Side-chain edits in a minibinder against Vulcanisaeta phosphoribosyltransferase

The target, a phosphoribosyltransferase from Vulcanisaeta (possibly one domain of it): MEFLVLNWQRLVDLTLDLSLMVKESGYRPDSIIAILRGGYIVGKLVSDFLGIDDLAVLGLVSYGTKIGQGEEPVVTYPIIRDLRGKSVLVVDDVADTGKTLATARDLTRFYGAREVRVATLYVKPWSRVKPDYYVGVTDKWVLFPWEVGEVVRNQAQGSDPESVIRNLRLSEYFGNDFVTKLARLLH

The starting binder, 94 residues long: NEELFEKLAKILLESPDIVNKAKGIEAKIIFGKHASFLVLKLRREGKVTEKAVEDFKKIAKEEVEWAKKNLPPSDAEYLEKSFDYFIEKVKELL

The predicted pose of the binder on its target:
Amino acid sequence: MEFLVLNWQRLVDLTLDLSLMVKESGYRPDSIIAILRGGYIVGKLVSDFLGIDDLAVLGLVSYGTKIGQGEEPVVTYPIIRDLRGKSVLVVDDVADTGKTLATARDLTRFYGAREVRVATLYVKPWSRVKPDYYVGVTDKWVLFPWEVGEVVRNQAQGSDPESVIRNLRLSEYFGNDFVTKLARLLH
Amino acid sequence: NEELFEKLAKILLESPDIVNKAKGIEAKIIFGKHASFLVLKLRREGKVTEKAVEDFKKIAKEEVEWAKKNLPPSDAEYLEKSFDYFIEKVKELL
């Protein structure tokens, strides 16, 4: 499996590029809906860059927690916001199959939004739904800076986390002190 | 179809007016979570069925029973009224 590793500075830079795309399109959202979990960090940055204080969240989990629930995303945290008459920007980190984004668009419309557009940092080439705004297309597993612990833990699967850290070359992205502490934490 | 979507959207948009009177956030989260899920399910299936309504009624009953034990009485009452209103409106689409 091939990874696209992002450190925090690169994440911020990509999110600024995304925000510029929204601004230069002429779209003026009244509200941002960030899709938990990873989309919140992107959504908070977009909120800051565009000066849109009305930021709310939507929790969605693909495949649910059990085999056999089908492919419908499960709502774990609903939109608690009256969106009637508003223009809305839905923000997530990656569009994979597009099902999460389609669900989010439907729910945002159900809550009264007059217009809904979708923004992500990356989109997968196989996504059936394209965001209105995205910075890049990749078939790689995007390793965001907030999930290094999860990715190393999952890749190690009861073996050596130091080996995974080396194979992903995480010291090049986060520094030697960081990876040393991370290995101690995950051991 | 788009006609079903607009009817479900109207129901979902109007249903929180009752539960939003709750003082705590818990009733709002409980209602919004389940109502959003049902609306998405019905939109995907393209119709409202008696089974979907009955399954939802069971969930609503369980949540209201939990709320009566764990939330302020007024908040549990608002949750119950919101589920009752939502269920009645969705049943009109059978």

The site has two main parts. A target helix presents T103, L107, F110 and Y111 alongside the charged D106 and R109. Beside it runs a strand, V74 to Y77, with E72, P78, I80 and R84 in nearby loops.

In the starting binder, helix 1 lays F5, A9, L12 and L13 over the region around target F110 and Y111, while E2 forms a salt bridge with target R109. Helix 2 stretches from I25 and I29, against target I80, to R44, which pairs with target E72.

All structures and outcomes here are computed, and none comes from a binding experiment. Each mutant is compared with the parent, meaning the best design up to that point.

1. F37->N outperforms the starting design in silico by a wide margin. The phenylalanine, on helix 2, has no stable contact with the target, whereas asparagine rests against target V75 and hydrogen bonds to its backbone. A short amide is a natural partner for exposed backbone groups on a strand, which probably explains the gain. This mutant becomes the parent.

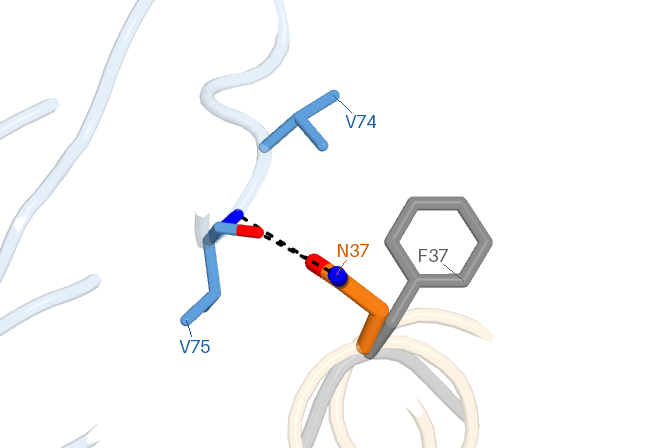
F37->N beside target V74 and V75, with the old side chain in gray, the new one in orange and target residues in blue. Dashes in these pictures mark polar contacts in a single prediction; the discussion ignores those that don't recur across predictions.

2. K28->Y, also on helix 2, underperforms the parent and is dropped. Lysine only grazes target P78 and I80. Tyrosine settles against I80, and binder I29 gains contact with both residues. The added packing does not explain the loss, though a flexible, charged residue may simply suit the rim of the interface better than a ring.

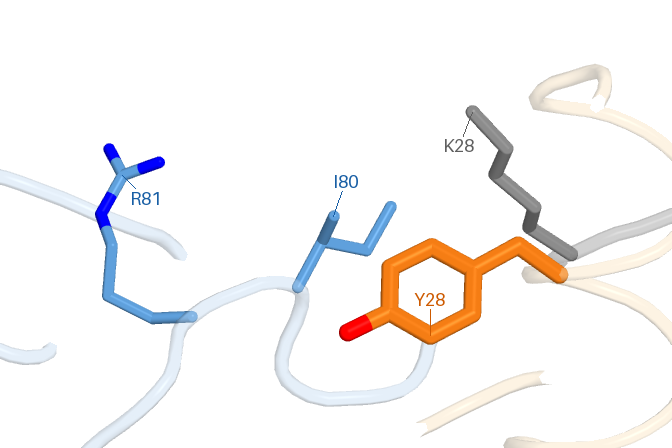
K28->Y with target I80 and R81.

3. With L12->I on helix 1, the mutant comes out about level with the parent. Either isomer lies against target F110 and Y111, and binder K33 picks up target P78. Moving the branch on a side chain of the same size seems to matter little here, so L12 stays.

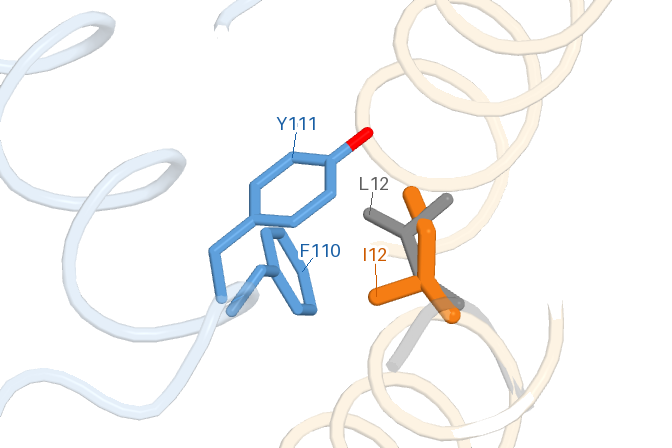
L12->I next to target F110 and Y111.

4. A9->I underperforms badly in silico. This helix 1 position touches target F110 before and after, but binder L12 loses target Y111, and a new salt bridge from binder D17 to target R84 does not make up the deficit. A stiff, beta-branched side chain may disturb how the helix sits on the aromatic pair. Alanine is retained.

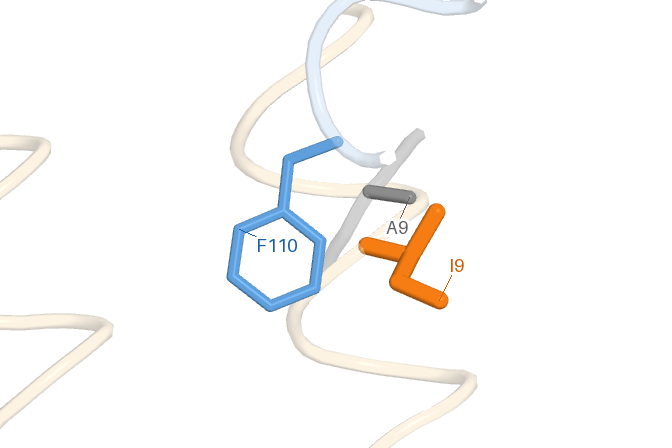
A9->I and target F110.

5. The L13->F mutant underperforms, leaving the parent unchanged. On helix 1, phenylalanine keeps leucine's contacts with target R84 and Y111 and extends to G112, while binder D17 pairs with R84. With nothing visibly lost, the contacts offer no clear reason for the decline.

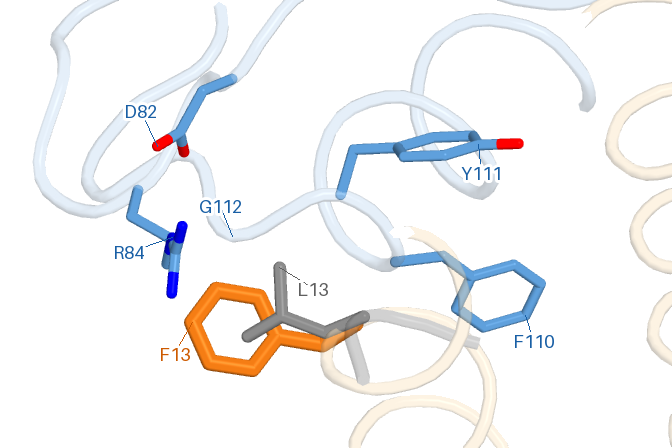
L13->F among target D82, R84, F110, Y111 and G112.

6. K33->L on helix 2 underperforms the parent and is set aside. Lysine lies along target T76, and leucine covers both V75 and T76. Elsewhere, binder I29 meets target I80 and binder D17 pairs with target R84. One possibility is that lysine fits this partly polar strand better, since it can pack with its stem and leave its charge in water.

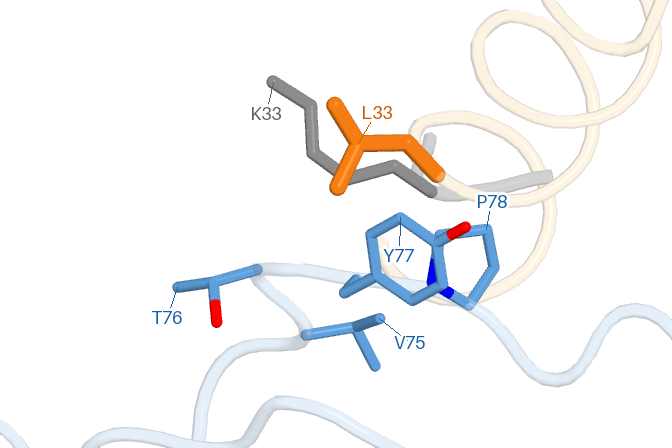
K33->L along target V75, T76, Y77 and P78.

7. L8->V makes essentially no difference in silico. Leucine on helix 1 only brushes target F110, and the shorter valine has no lasting target contact. That light touch appears to contribute little in this parent, which keeps L8.

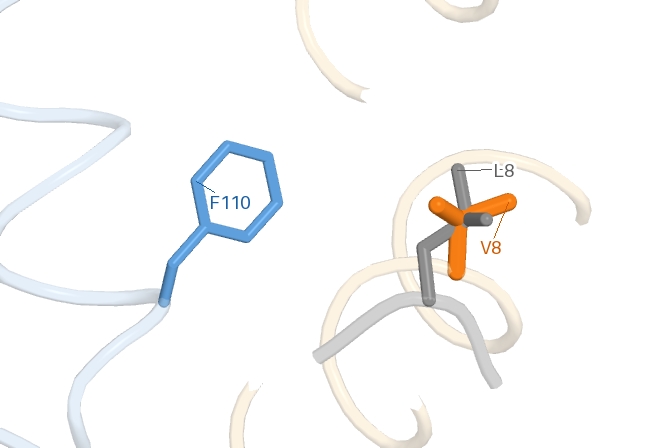
L8->V near target F110.

8. I25->M performs on a par with the parent. Methionine turns a glancing contact between this helix 2 position and target I80 into proper packing, presumably through its longer reach. The closer contact brings no clear predicted benefit, and the edit is not carried forward.

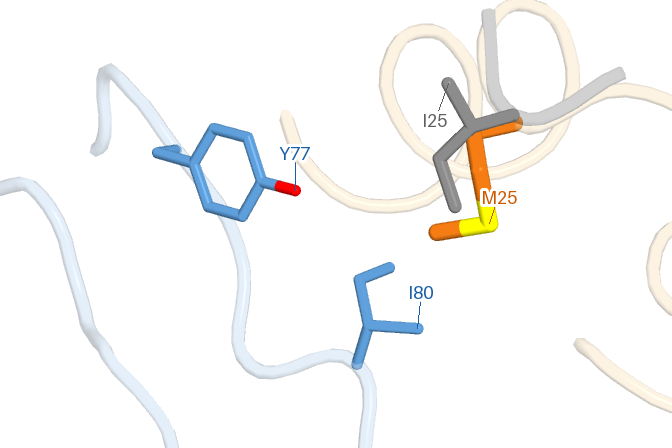
I25->M with target Y77 and I80.

9. L12->F outperforms the parent in silico. The ring keeps leucine's partners, target F110 and Y111. On helix 2, binder K33 gains target P78, and binder S36 gains target L107 while giving up its hydrogen bond to Y111. Since isoleucine is neutral here, the benefit plausibly comes from a larger, aromatic surface against the target's rings. The new parent carries N37 and F12.

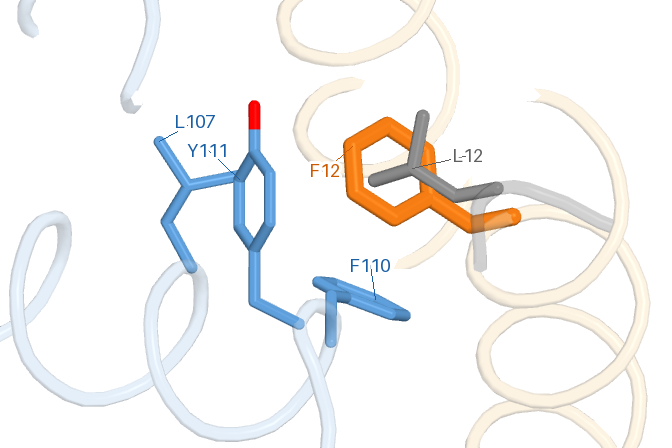
L12->F beside target L107, F110 and Y111.

10. A9->M roughly ties with this parent and is not adopted. Methionine contacts target F110 just as alanine does, with no changes elsewhere. This suggests that isoleucine's trouble at position 9 is branching near the backbone more than size, although the two mutants come from different parents.

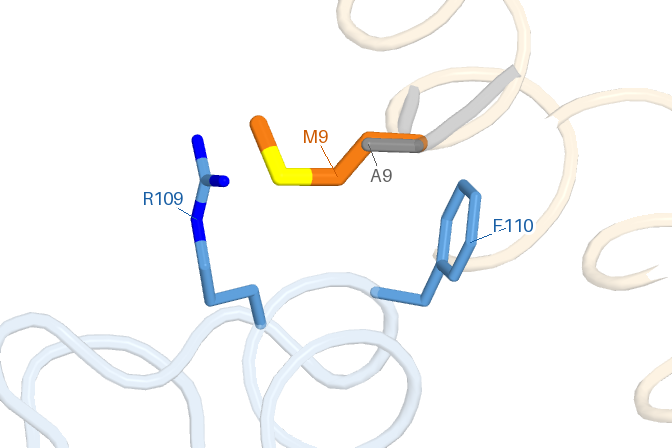
A9->M with target R109 and F110.

11. N37->Y underperforms by a large margin. The hydrogen bond to the target V75 backbone disappears, along with the packing there, and tyrosine merely skims target P73. Binder S36 loses target V75 and L107, and binder L8 loses F110, although binder F5 gains D106. Like the original phenylalanine, a bulky ring seems unable to engage the strand from this position. N37 stays.

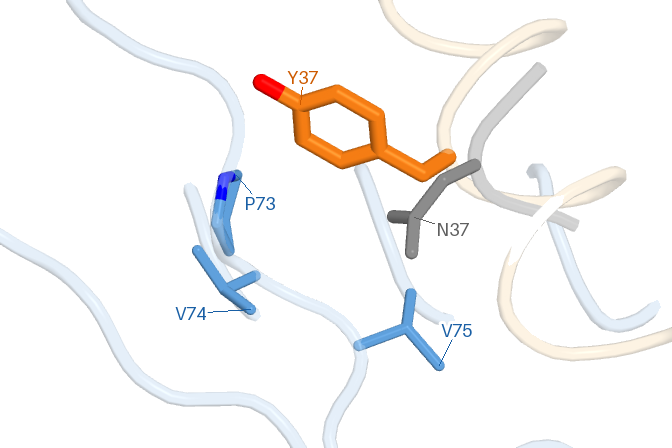
N37->Y alongside target P73, V74 and V75.

12. K33->Y heavily underperforms in silico and is discarded. Tyrosine keeps target T76 but trades P78 for V75. Binder S36 comes away from target V75 and L107, and binder L40 from F110, while new helix 1 contacts, including salt bridges to target R109 and R84, fail to compensate. Both leucine and tyrosine reach V75 from here, so they may intrude where binder S36 and N37 already sit.

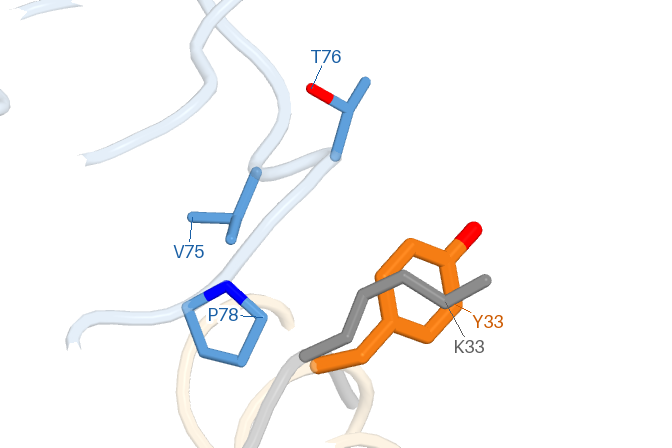
K33->Y with target V75, T76 and P78.

13. With K28->F, the mutant sharply underperforms the parent. Phenylalanine presses on target I80, which lysine hardly reaches. Contacts shift elsewhere: binder L8 and L40 lose target F110 and binder S36 loses L107, despite gains that include the S36 hydrogen bond to Y111. Both aromatics tried here gain I80 and fare worse, suggesting that a ring costs more than this contact returns. Lysine remains.

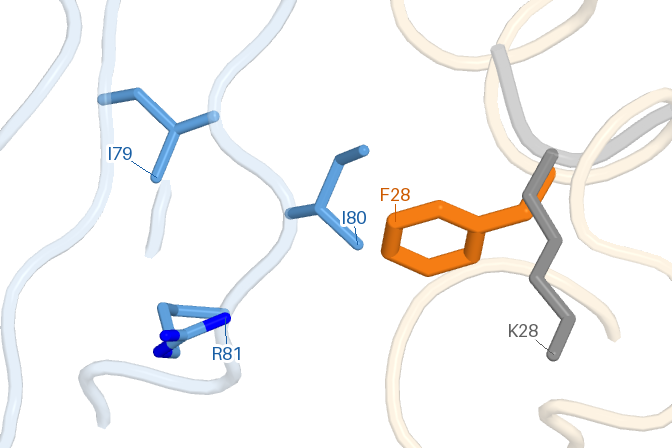
K28->F near target I79, I80 and R81.

14. N37->Q underperforms in silico. Glutamine still hydrogen bonds to the target backbone, now at P73 as well as V75, but its packing moves from V75 to V74. Although some contacts form elsewhere, binder K33 loses target T76, and binder L8 and L40 lose F110. The extra methylene probably places a suitable amide at a less suitable distance, so the parent keeps asparagine.

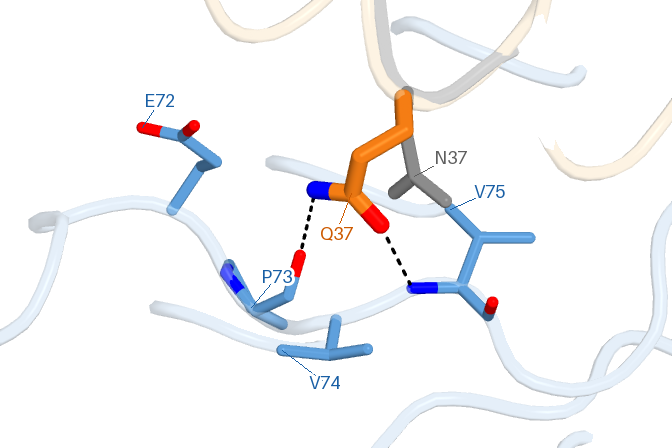
N37->Q along target E72, P73, V74 and V75.

15. P16->L strongly outperforms the parent and is kept. Proline on helix 1 makes no consistent target contact, while leucine reaches target Y111. Binder S36 regains its hydrogen bond to Y111, binder D17 pairs with target R84, and binder L40 adds target D106. The gain may come from covering Y111, from removing a proline that constrains the helix, or both. The D17 salt bridge is unlikely to suffice, as it also appears in several losing mutants.

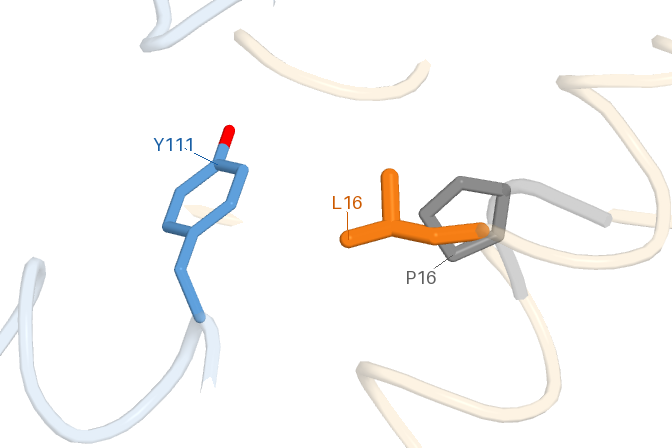
P16->L and target Y111.

The best design combines L12->F, P16->L and F37->N. It far outperforms the start in silico, and its interface is predicted with confidence.

Its sequence: NEELFEKLAKIFLESLDIVNKAKGIEAKIIFGKHASNLVLKLRREGKVTEKAVEDFKKIAKEEVEWAKKNLPPSDAEYLEKSFDYFIEKVKELL

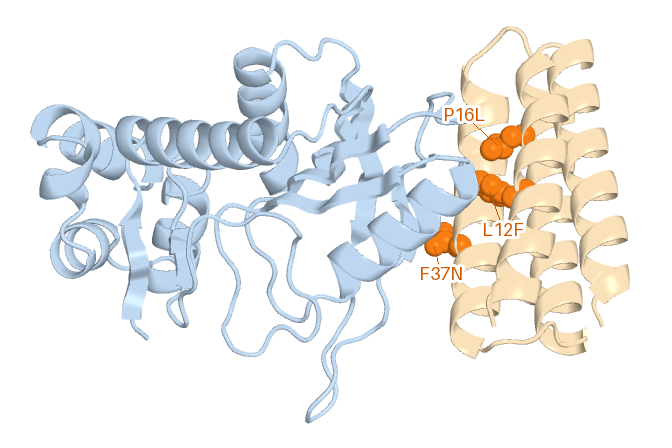
The whole final complex, with the target in pale blue, the binder in pale orange and the side chains that differ from the start as orange spheres.

For this target, the predictions favor hydrophobic cover over F110 and Y111 together with a polar anchor on the strand. Binder F5, L8, A9, F12, L13 and L16 supply the cover from helix 1, with an aromatic preferred at 12 and leucine at 13 and 16. Helix 2 adds V39 and L40, plus the small S36, which hydrogen bonds to target Y111. The anchor is binder N37 on the target V75 backbone, where a short amide does better than a longer one and far better than a ring. Around the edge, binder I29 lies on target Y77, P78 and I80, and binder E2, D17 and R43 form modelled salt bridges with target R109, R84 and D106, respectively.

The predictions also favor keeping lysine at binder positions 28 and 33. They argue against isoleucine at 9, phenylalanine at 13, leucine at 33 and aromatics at 28, 33 or 37. Extra packing on target I80 brings no predicted gain in these mutants, so added hydrophobic surface looks best placed at binder positions 12 and 16, facing the target's aromatic pair.